# Reading a nanobody interface with endoribonuclease L-PSP

The target is a putative endoribonuclease L-PSP from Enterobacterales, and the sequence may cover only one domain. Its site is a largely helical surface, edged by loops and rich in charged side chains.

Target sequence: MTKTSITTNKLATPAGPFPAAATFQNLAFISGQVGQDPATGKLVGDSLTEQAHQALRNLFVATEAAGGNKDTIVKINCYLLTMDDFASFNEVYKTYFEPGQCPARTCVAVYQLPLGAKVEVEAIATRDTNV

Starting nanobody: AVQLQASGGGFVQPGGSLRLSCAASGFSLEFTLMGWFRQAPGKEREFVSSIGYLDRTTNYADSVKGRFTISRDNSKNTVYLQMNSLRAEDTATYYCAKLLSRTSPSGASYWGQGTQVTVSS

Backbone model:
Amino acid sequence: MTKTSITTNKLATPAGPFPAAATFQNLAFISGQVGQDPATGKLVGDSLTEQAHQALRNLFVATEAAGGNKDTIVKINCYLLTMDDFASFNEVYKTYFEPGQCPARTCVAVYQLPLGAKVEVEAIATRDTNV
Amino acid sequence: AVQLQASGGGFVQPGGSLRLSCAASGFSLEFTLMGWFRQAPGKEREFVSSIGYLDRTTNYADSVKGRFTISRDNSKNTVYLQMNSLRAEDTATYYCAKLLSRTSPSGASYWGQGTQVTVSS
């Protein structure tokens, strides 16, 4: 019944007081990821496409640290600055998931994101409990 | 069409070595848990080994520990199985697979085509 916080040195240092993920039983709740370069902590570029690739890759790194993997993600929430980027985001997104294996998804526009990012993603995944 | 293709099998003498490869076409193995299984004629498919993506944590069946080494080259989208000190009981068709769990390898989400390994004098 105990929550566990997951940290990893494979991502940029968090900008605030939160772990890469929190786990409870066989579930992992992955903190929101923006397109930060893990080495520099800065956004990888100005384009939605560059940032979306990095944000999803960061999400998968955090998911693995929590005992899951890309294929065990059951839900992704996606936050864009504008729905004008929706088509470009989808072109990036579909490169990471096979047809018929996509997680459930919500995608909405928000007023502002951390670091002035154009996209943020978060996830819920299943995980290995006997690591 | 998406495929996993195992290759590198063949005939080898007891005590010999082989290196198997597993390559994906039509999809990426990035951020996937990958594994090897084998099936001898008349037997059930059994777990051989698994490897994570970034953490590279490996698992092995007891029957192959110390003799087999799983590895991956993420830049080539490829997973390998180095098999040393081969024995007659290692004769089987070897398969690679995407896995959902390290603790339950029978939960493979996708299976590749196999490659035959035959160990005989």
């Amino acid at each position: 019944m105990t929550k566990t916080s997951i940290t990893t040195n494979k991502l940029a240092t968090p900008a605030g007081p939160f772990p890469a993920a929190a786990t409870f039983q066989n579930l992992a709740f992955i903190s929101g990821q923006v397109g930060q370069d893990p080495a520099t902590g800065k956004l990888v570029g100005d384009s939605l496409t560059e940032q979306a690739h990095q944000a999803l890759r960061n999400l998968f790194v955090a998911t693995e640290a929590a005992g899951g993997n890309k294929d065990t993600i059951v839900k992704i929430n996606c936050y864009l600055l504008t729905m004008d980027d929706f088509a470009s985001f989808n072109e990036v997104y579909k490169t990471y998931f096979e047809p018929g294996q996509c997680p459930a998804r919500t995608c909405v526009a928000v007023y502002q994101l951390p670091l002035g990012a154009k996209v943020e993603v978060e996830a819920i995944a299943t995980r290995d409990t006997n690591v | 069409a998406v495929q996993l293709q195992a290759s590198g099998g063949g005939f080898v003498q007891p005590g010999g070595s082989l290196r198997l490869s597993c390559a994906a076409s039509g999809f990426s193995l990035e951020f996937t848990l990958m594994g090897w299984f084998r099936q001898a004629p008349g037997k059930e498919r059994e777990f051989v080994s698994s490897i994570g993506y970034l953490d590279r944590t490996t698992n092995y069946a007891d029957s192959v520990k110390g003799r087999f080494t799983i590895s991956r080259d993420n830049s080539k989208n490829t997973v390998y199985l180095q098999m040393n000190s081969l024995r007659a009981e290692d004769t089987a068709t070897y398969y690679c697979a995407k896995l959902l769990s390290r603790t339950s390898p029978s939960g493979a989400s996708y299976w590749g085509q196999g490659t035959q390994v035959t160990v005989s004098s």

All structures here are computed, so every effect on binding is a prediction rather than a measurement.

Initially, the nanobody's CDR1 loop lies by target Arg57, Phe60 and Lys70, CDR2 by target Glu64, and CDR3 by target Asp71, Glu98 and Asp128. Each step mutates the baseline, the best design so far, and is compared with it.

## Step 1: L54Y

Binder Leu54, in CDR2, rests against target Lys10, Val61 and Glu64. What does tyrosine do here?

Prediction: The variant scores below the baseline, so leucine stays. The model cannot place it reliably, but the ring may be too bulky.

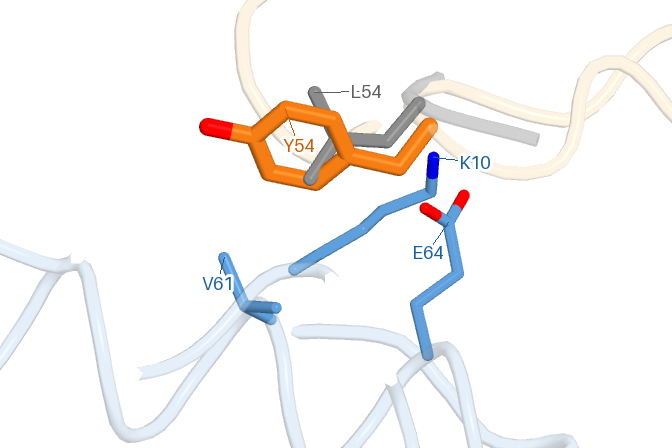
L54Y, with the old side chain in gray, the new in orange, and target Lys10, Val61 and Glu64 in blue. In every panel, a dashed line is a polar contact in that particular model; the description keeps to bonds found in a majority of the models.

## Step 2: E30S and L99N

Binder Glu30, in CDR1, forms a salt bridge with target Arg57, while Leu99 in CDR3 grazes target Asn69. What if both become neutral and polar?

Prediction: The pair is predicted to impair binding severely and is dropped. No dependable pose emerges. Losing the salt bridge is a plausible cause, though either mutation could contribute.

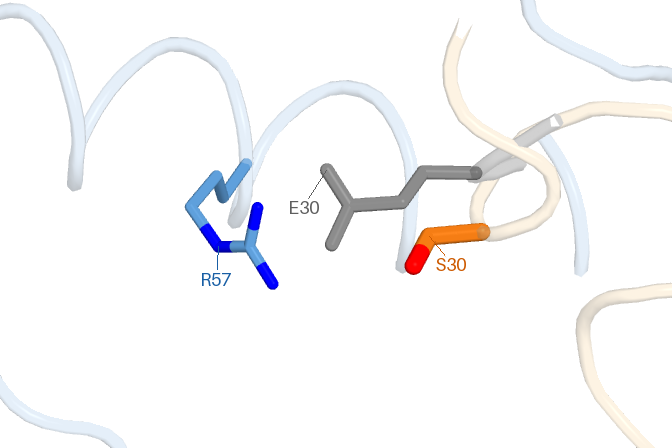
E30S near target Arg57, with the variant overlaid on the baseline's pose.

## Step 3: F31S

In CDR1, Phe31 lies against target Arg57, Phe60, Val61 and Lys70. How does serine compare?

Prediction: It is predicted to be damaging, and phenylalanine remains. The new pose is uncertain, but serine probably covers too little of this patch.

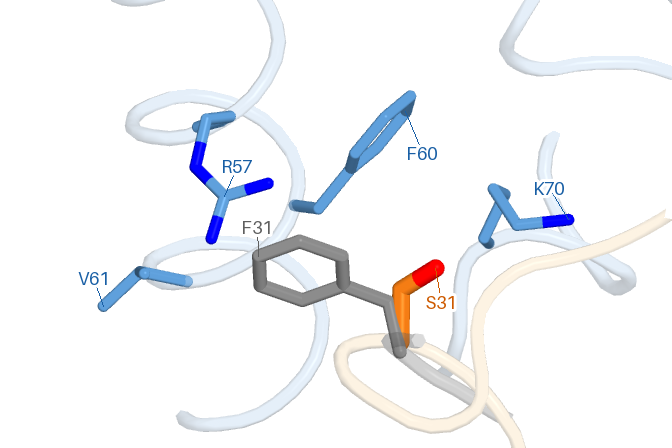
F31S superimposed on the baseline's pose, beside target Arg57, Phe60, Val61 and Lys70.

## Step 4: S101R and S109T

In CDR3, Ser101 hydrogen-bonds to target Asp128, and Ser109 has no lasting target contact. What do arginine and threonine change?

Prediction: The pair is predicted to be tolerated, scoring about level, and the baseline stands. Binder Arg101 only brushes target Asp128, while binder Leu100 gains contact with target Thr72. Nearby opposite charges do not guarantee a salt bridge.

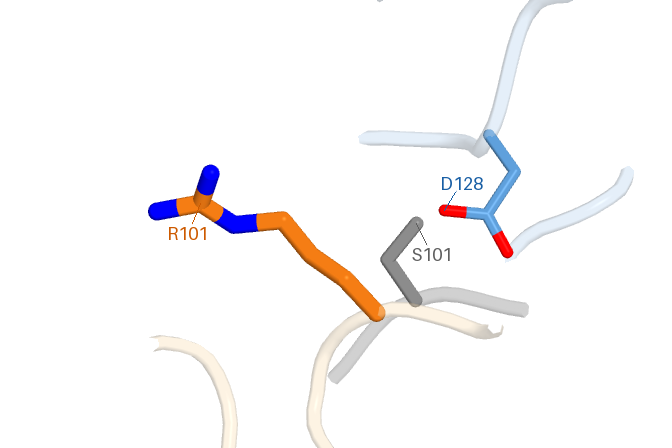
S101R beside target Asp128.

## Step 5: L54V and D55F

Binder Leu54 touches target Lys10, Val61 and Glu64, and binder Asp55 sits against that same glutamate. What follows from valine and phenylalanine?

Prediction: Together they are predicted to improve binding, and both enter the baseline. Binder Val54 still touches target Lys10 and Val61, Phe55 spreads over target Lys10, Glu64 and Ala65, and binder Tyr53 gains contacts with target Phe60 and Glu64. Trading charge repulsion for packing likely helps, although this step cannot divide the credit.

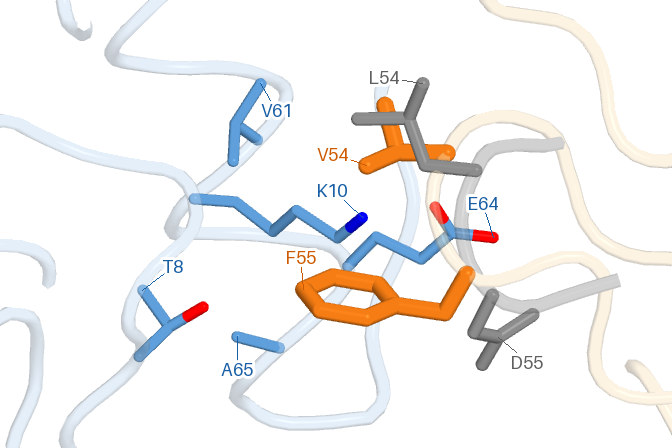
L54V and D55F with target Thr8, Lys10, Val61, Glu64 and Ala65.

## Step 6: Y53L

Binder Tyr53 now hydrogen-bonds to the backbone of target Phe60 and Lys70 and leans on target Phe60, Glu64 and Asn69. How does leucine fare?

Prediction: It scores far below the baseline and is set aside. Without a trustworthy pose, we can only infer that the flat aromatic ring matters.

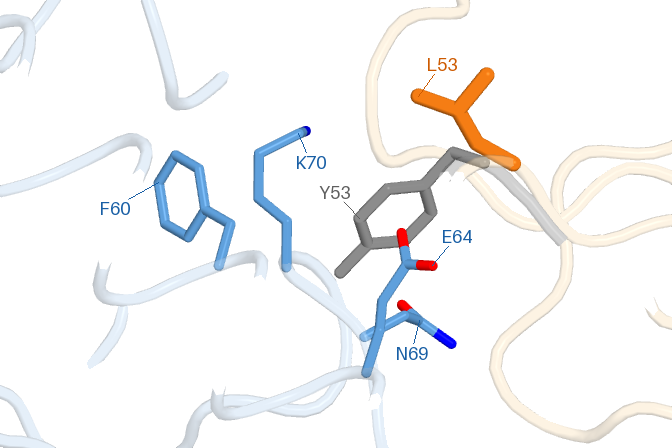
Y53L among target Phe60, Glu64, Asn69 and Lys70.

## Step 7: Y53F

Take the same binder tyrosine, with its bonds to target Phe60 and Lys70. What if only its hydroxyl goes?

Prediction: This is predicted to be advantageous, and Phe53 is carried forward. It retains just a backbone hydrogen bond to target Glu64. Binder Val54 gains packing on that glutamate, while binder Leu100 loses a backbone bond to target Asn69. These contacts do not explain the gain.

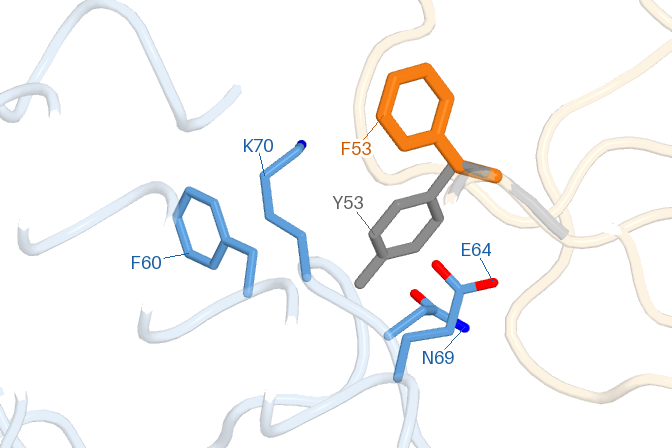
Y53F among target Phe60, Glu64, Asn69 and Lys70.

## Step 8: G52T

Gly52 of CDR2 hardly reaches target Glu64. What happens with threonine?

Prediction: The variant scores above the baseline and replaces it. Binder Thr52 both hydrogen-bonds to and rests against target Glu64, so a short hydroxyl-bearing side chain seems well matched to this carboxylate.

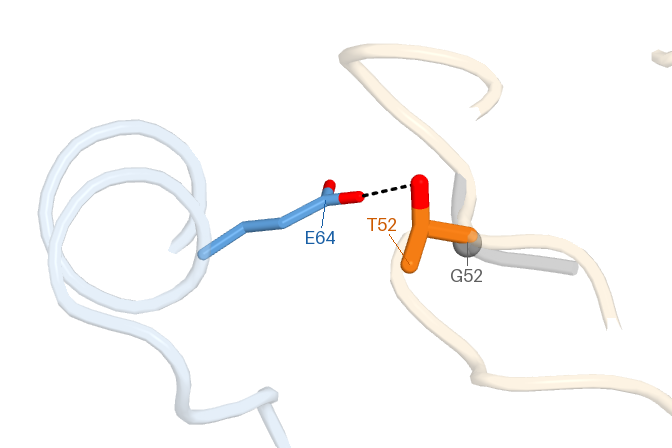
G52T next to target Glu64.

## Step 9: F53Y

Binder Phe53 bonds through its backbone to target Glu64. With threonine now next door, what does restoring the hydroxyl do?

Prediction: Tyrosine scores about the same, so phenylalanine stays. It makes only that same backbone bond, suggesting that the hydroxyl adds little in this setting.

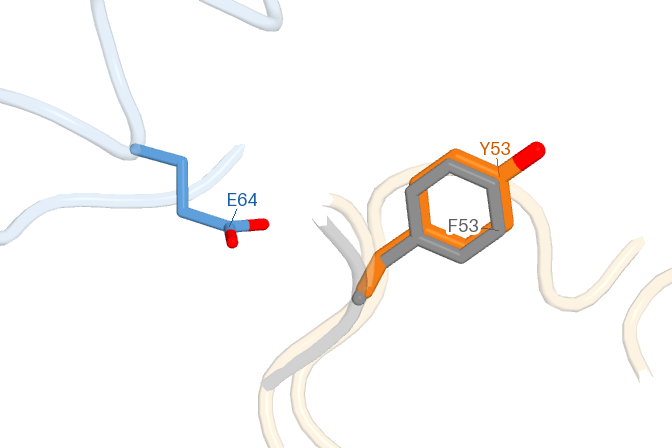
F53Y next to target Glu64.

## Step 10: R102Y

Arg102 in CDR3 meets target Asp128 through a salt bridge, a backbone hydrogen bond and packing. How does tyrosine compare?

Prediction: It is predicted to impair binding and is not kept. Only the packing survives, which points to a role for the positive charge.

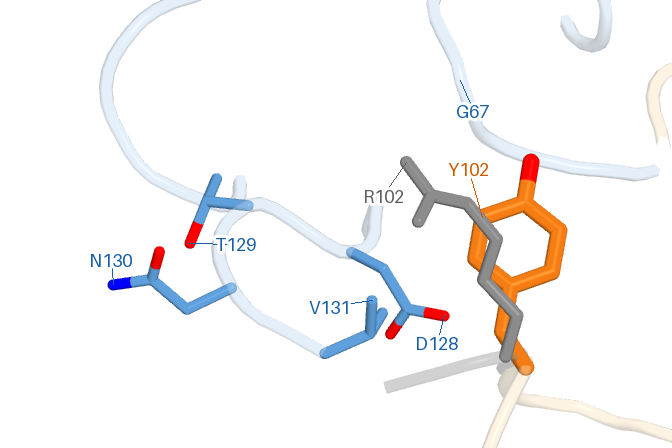
R102Y with target Gly67, Asp128, Thr129, Asn130 and Val131.

## Step 11: T32Y

Thr32 in CDR1 lightly touches target Lys70 and Asp71. What does a large ring do there?

Prediction: The mutation is predicted to be very damaging, and threonine stays. Yet binder Tyr32 packs against both residues and hydrogen-bonds to target Glu98. Binder Phe27 and Ser109 also gain contacts, while binder Lys98 loses packing on target Asp71. Crowding of that lysine is possible, but the contacts do not account for so large a drop.

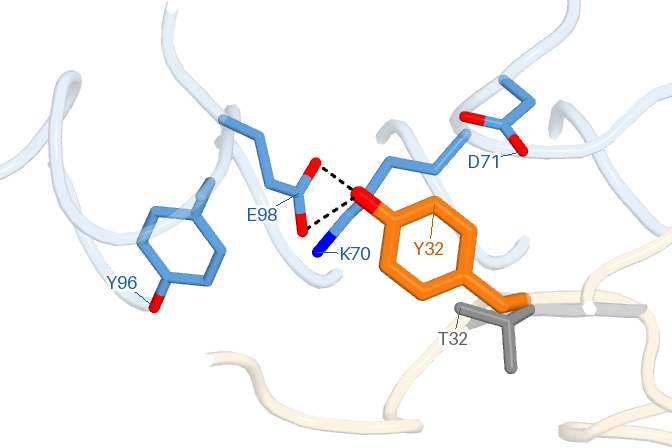
T32Y with target Lys70, Asp71, Tyr96 and Glu98.

## Step 12: V54Y

Binder Val54 sits on target Val61 and Glu64. How does tyrosine fare now that its neighbors have changed?

Prediction: It scores below the baseline, which keeps valine. Binder Tyr54 touches target Lys10 and Val61 and holds its backbone bond to target Glu64, but stops packing there. As in step 1, a smaller aliphatic side chain seems to fit better.

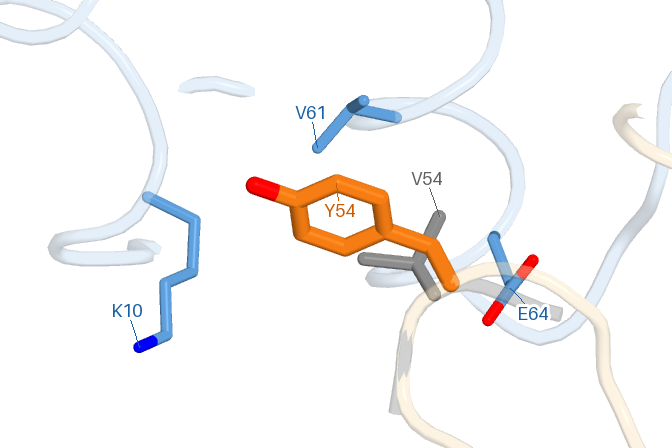
V54Y beside target Lys10, Val61 and Glu64.

## Step 13: F55G

Binder Phe55 covers target Lys10, Glu64 and Ala65. What if it becomes glycine?

Prediction: The change is predicted to impair binding greatly, so the ring stays. Glycine offers only a backbone hydrogen bond to target Glu64. Being uncharged is apparently not enough: the ring's packing probably matters, and glycine may also loosen the loop.

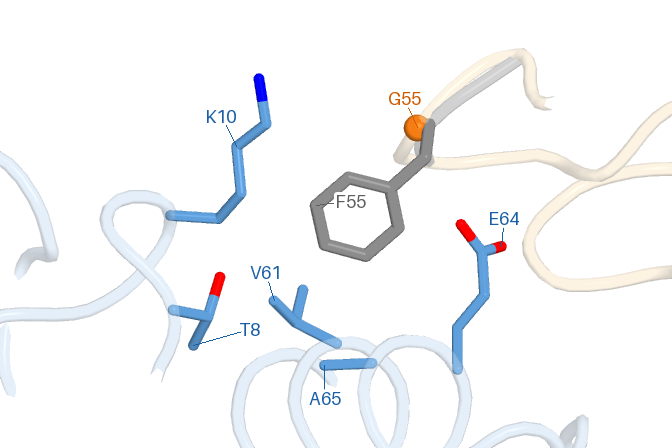
F55G with target Thr8, Lys10, Val61, Glu64 and Ala65.

## Step 14: T52K

Binder Thr52 touches and hydrogen-bonds to target Glu64. What does a positive lysine do beside this acid?

Prediction: Lysine scores far below threonine and is discarded. It lies against target Glu64 with neither the hydrogen bond nor a salt bridge, perhaps because it is too long. A new bond from binder Arg102 to the backbone of target Asn130 does not compensate.

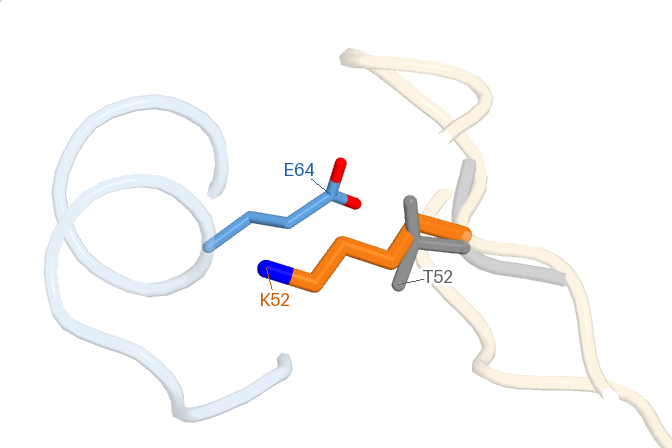
T52K next to target Glu64.

## Step 15: F27H and F31M

In CDR1, Phe27 skims target Glu98, while Phe31 contacts target Arg57, Phe60 and Lys70. What do histidine and methionine bring?

Prediction: The pair is predicted to be damaging, and both phenylalanines remain. Binder His27 has no stable target contact, and Met31 keeps the packing but loses a backbone-to-backbone bond with target Lys70. Either loss could matter, despite a new bond from binder Arg102 to the backbone of target Glu64.

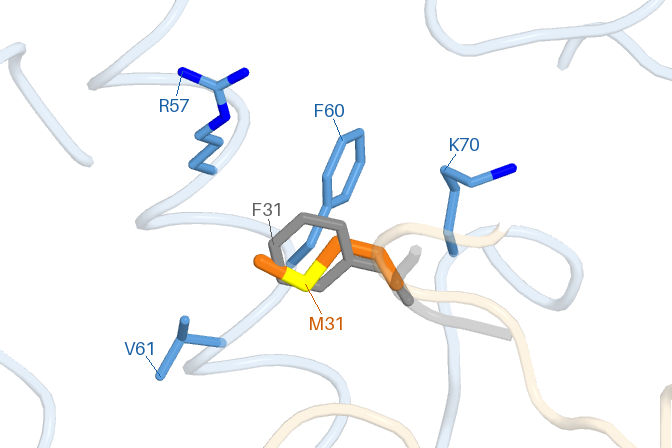
F31M beside target Arg57, Phe60, Val61 and Lys70.

## Step 16: T57I

Thr57 in CDR2 makes no persistent target contact. What does isoleucine change?

Prediction: It is predicted to be tolerated without benefit, leaving the baseline as it is. Isoleucine also stays clear of the target, which likely explains the tie.

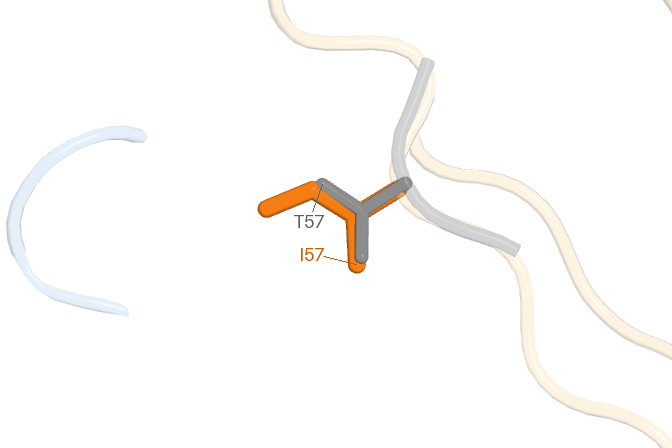
T57I, with no target residue near enough to draw.

## Step 17: E30W

Binder Glu30 pairs with target Arg57. What comes of exchanging its charge for tryptophan's broad surface?

Prediction: The variant scores below the baseline, so glutamate stays. Binder Trp30 merely grazes target Lys70, apparently a poor return for the lost salt bridge.

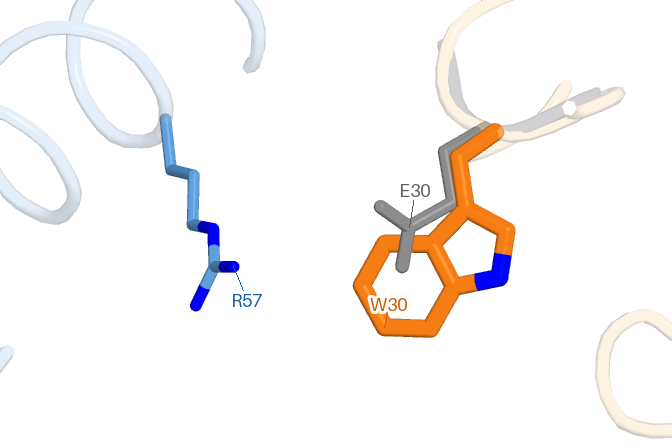
E30W near target Arg57.

## Step 18: T32R and S101G

Binder Thr32 brushes target Lys70 and Asp71, and binder Ser101 hydrogen-bonds to target Asp128. What happens with arginine and glycine?

Prediction: Together they are predicted to impair binding, and neither is kept. Binder Arg32 forms salt bridges with target Asp71 and Glu98 but approaches the positive target Lys70, while binder Gly101 loses the hydrogen bond. The repulsion, the lost bond or both may outweigh the bridges.

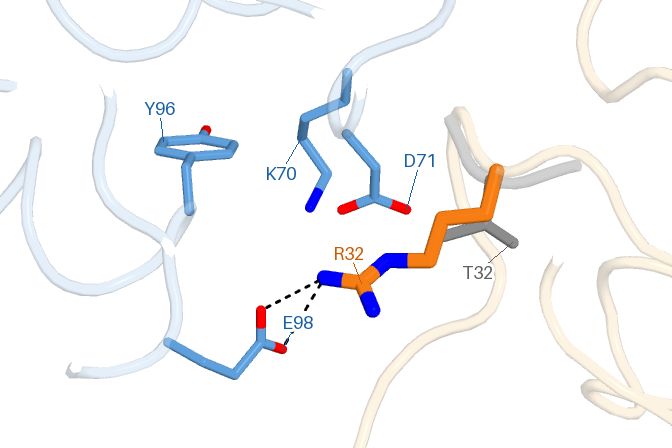
T32R with target Lys70, Asp71, Tyr96 and Glu98.

## The design with G52T, Y53F, L54V and D55F

The best design of the series carries these four CDR2 mutations. It scores far above the start, and its interface is modeled with confidence.

Final sequence: AVQLQASGGGFVQPGGSLRLSCAASGFSLEFTLMGWFRQAPGKEREFVSSITFVFRTTNYADSVKGRFTISRDNSKNTVYLQMNSLRAEDTATYYCAKLLSRTSPSGASYWGQGTQVTVSS

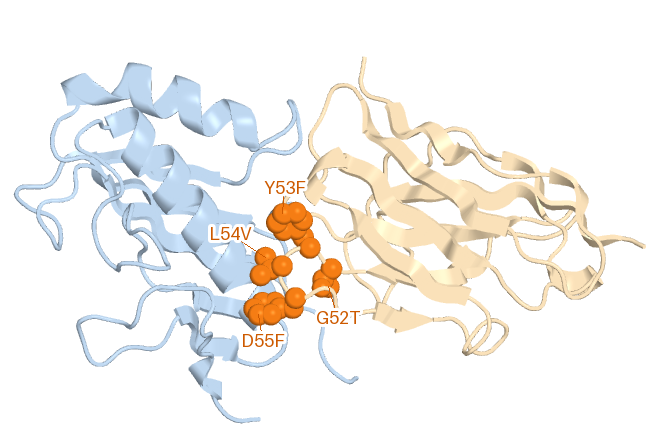
The whole complex, with the target pale blue, the binder pale orange, and the G52T, Y53F, L54V and D55F side chains as orange spheres.

## What does this target want?

The predictions favor a CDR2 that surrounds target Glu64 with hydrogen bonds and uncharged packing. On the binder, that means a short hydrogen-bonding threonine at 52, an aromatic ring at 53, a compact aliphatic residue at 54 and phenylalanine at 55.

Elsewhere they favor keeping binder Phe31 on the patch around target Phe60, and pairing binder Glu30 with target Arg57 and binder Arg102 with target Asp128. Binder Lys98 bridges target Asp71 and Glu98 in the model, though no step tests it.

They argue against tyrosine at binder positions 32 and 54, lysine at 52, removing the rings at 31, 53 or 55, and trading the salt bridges for aromatic bulk. Extra contacts alone are no assurance of better predicted binding.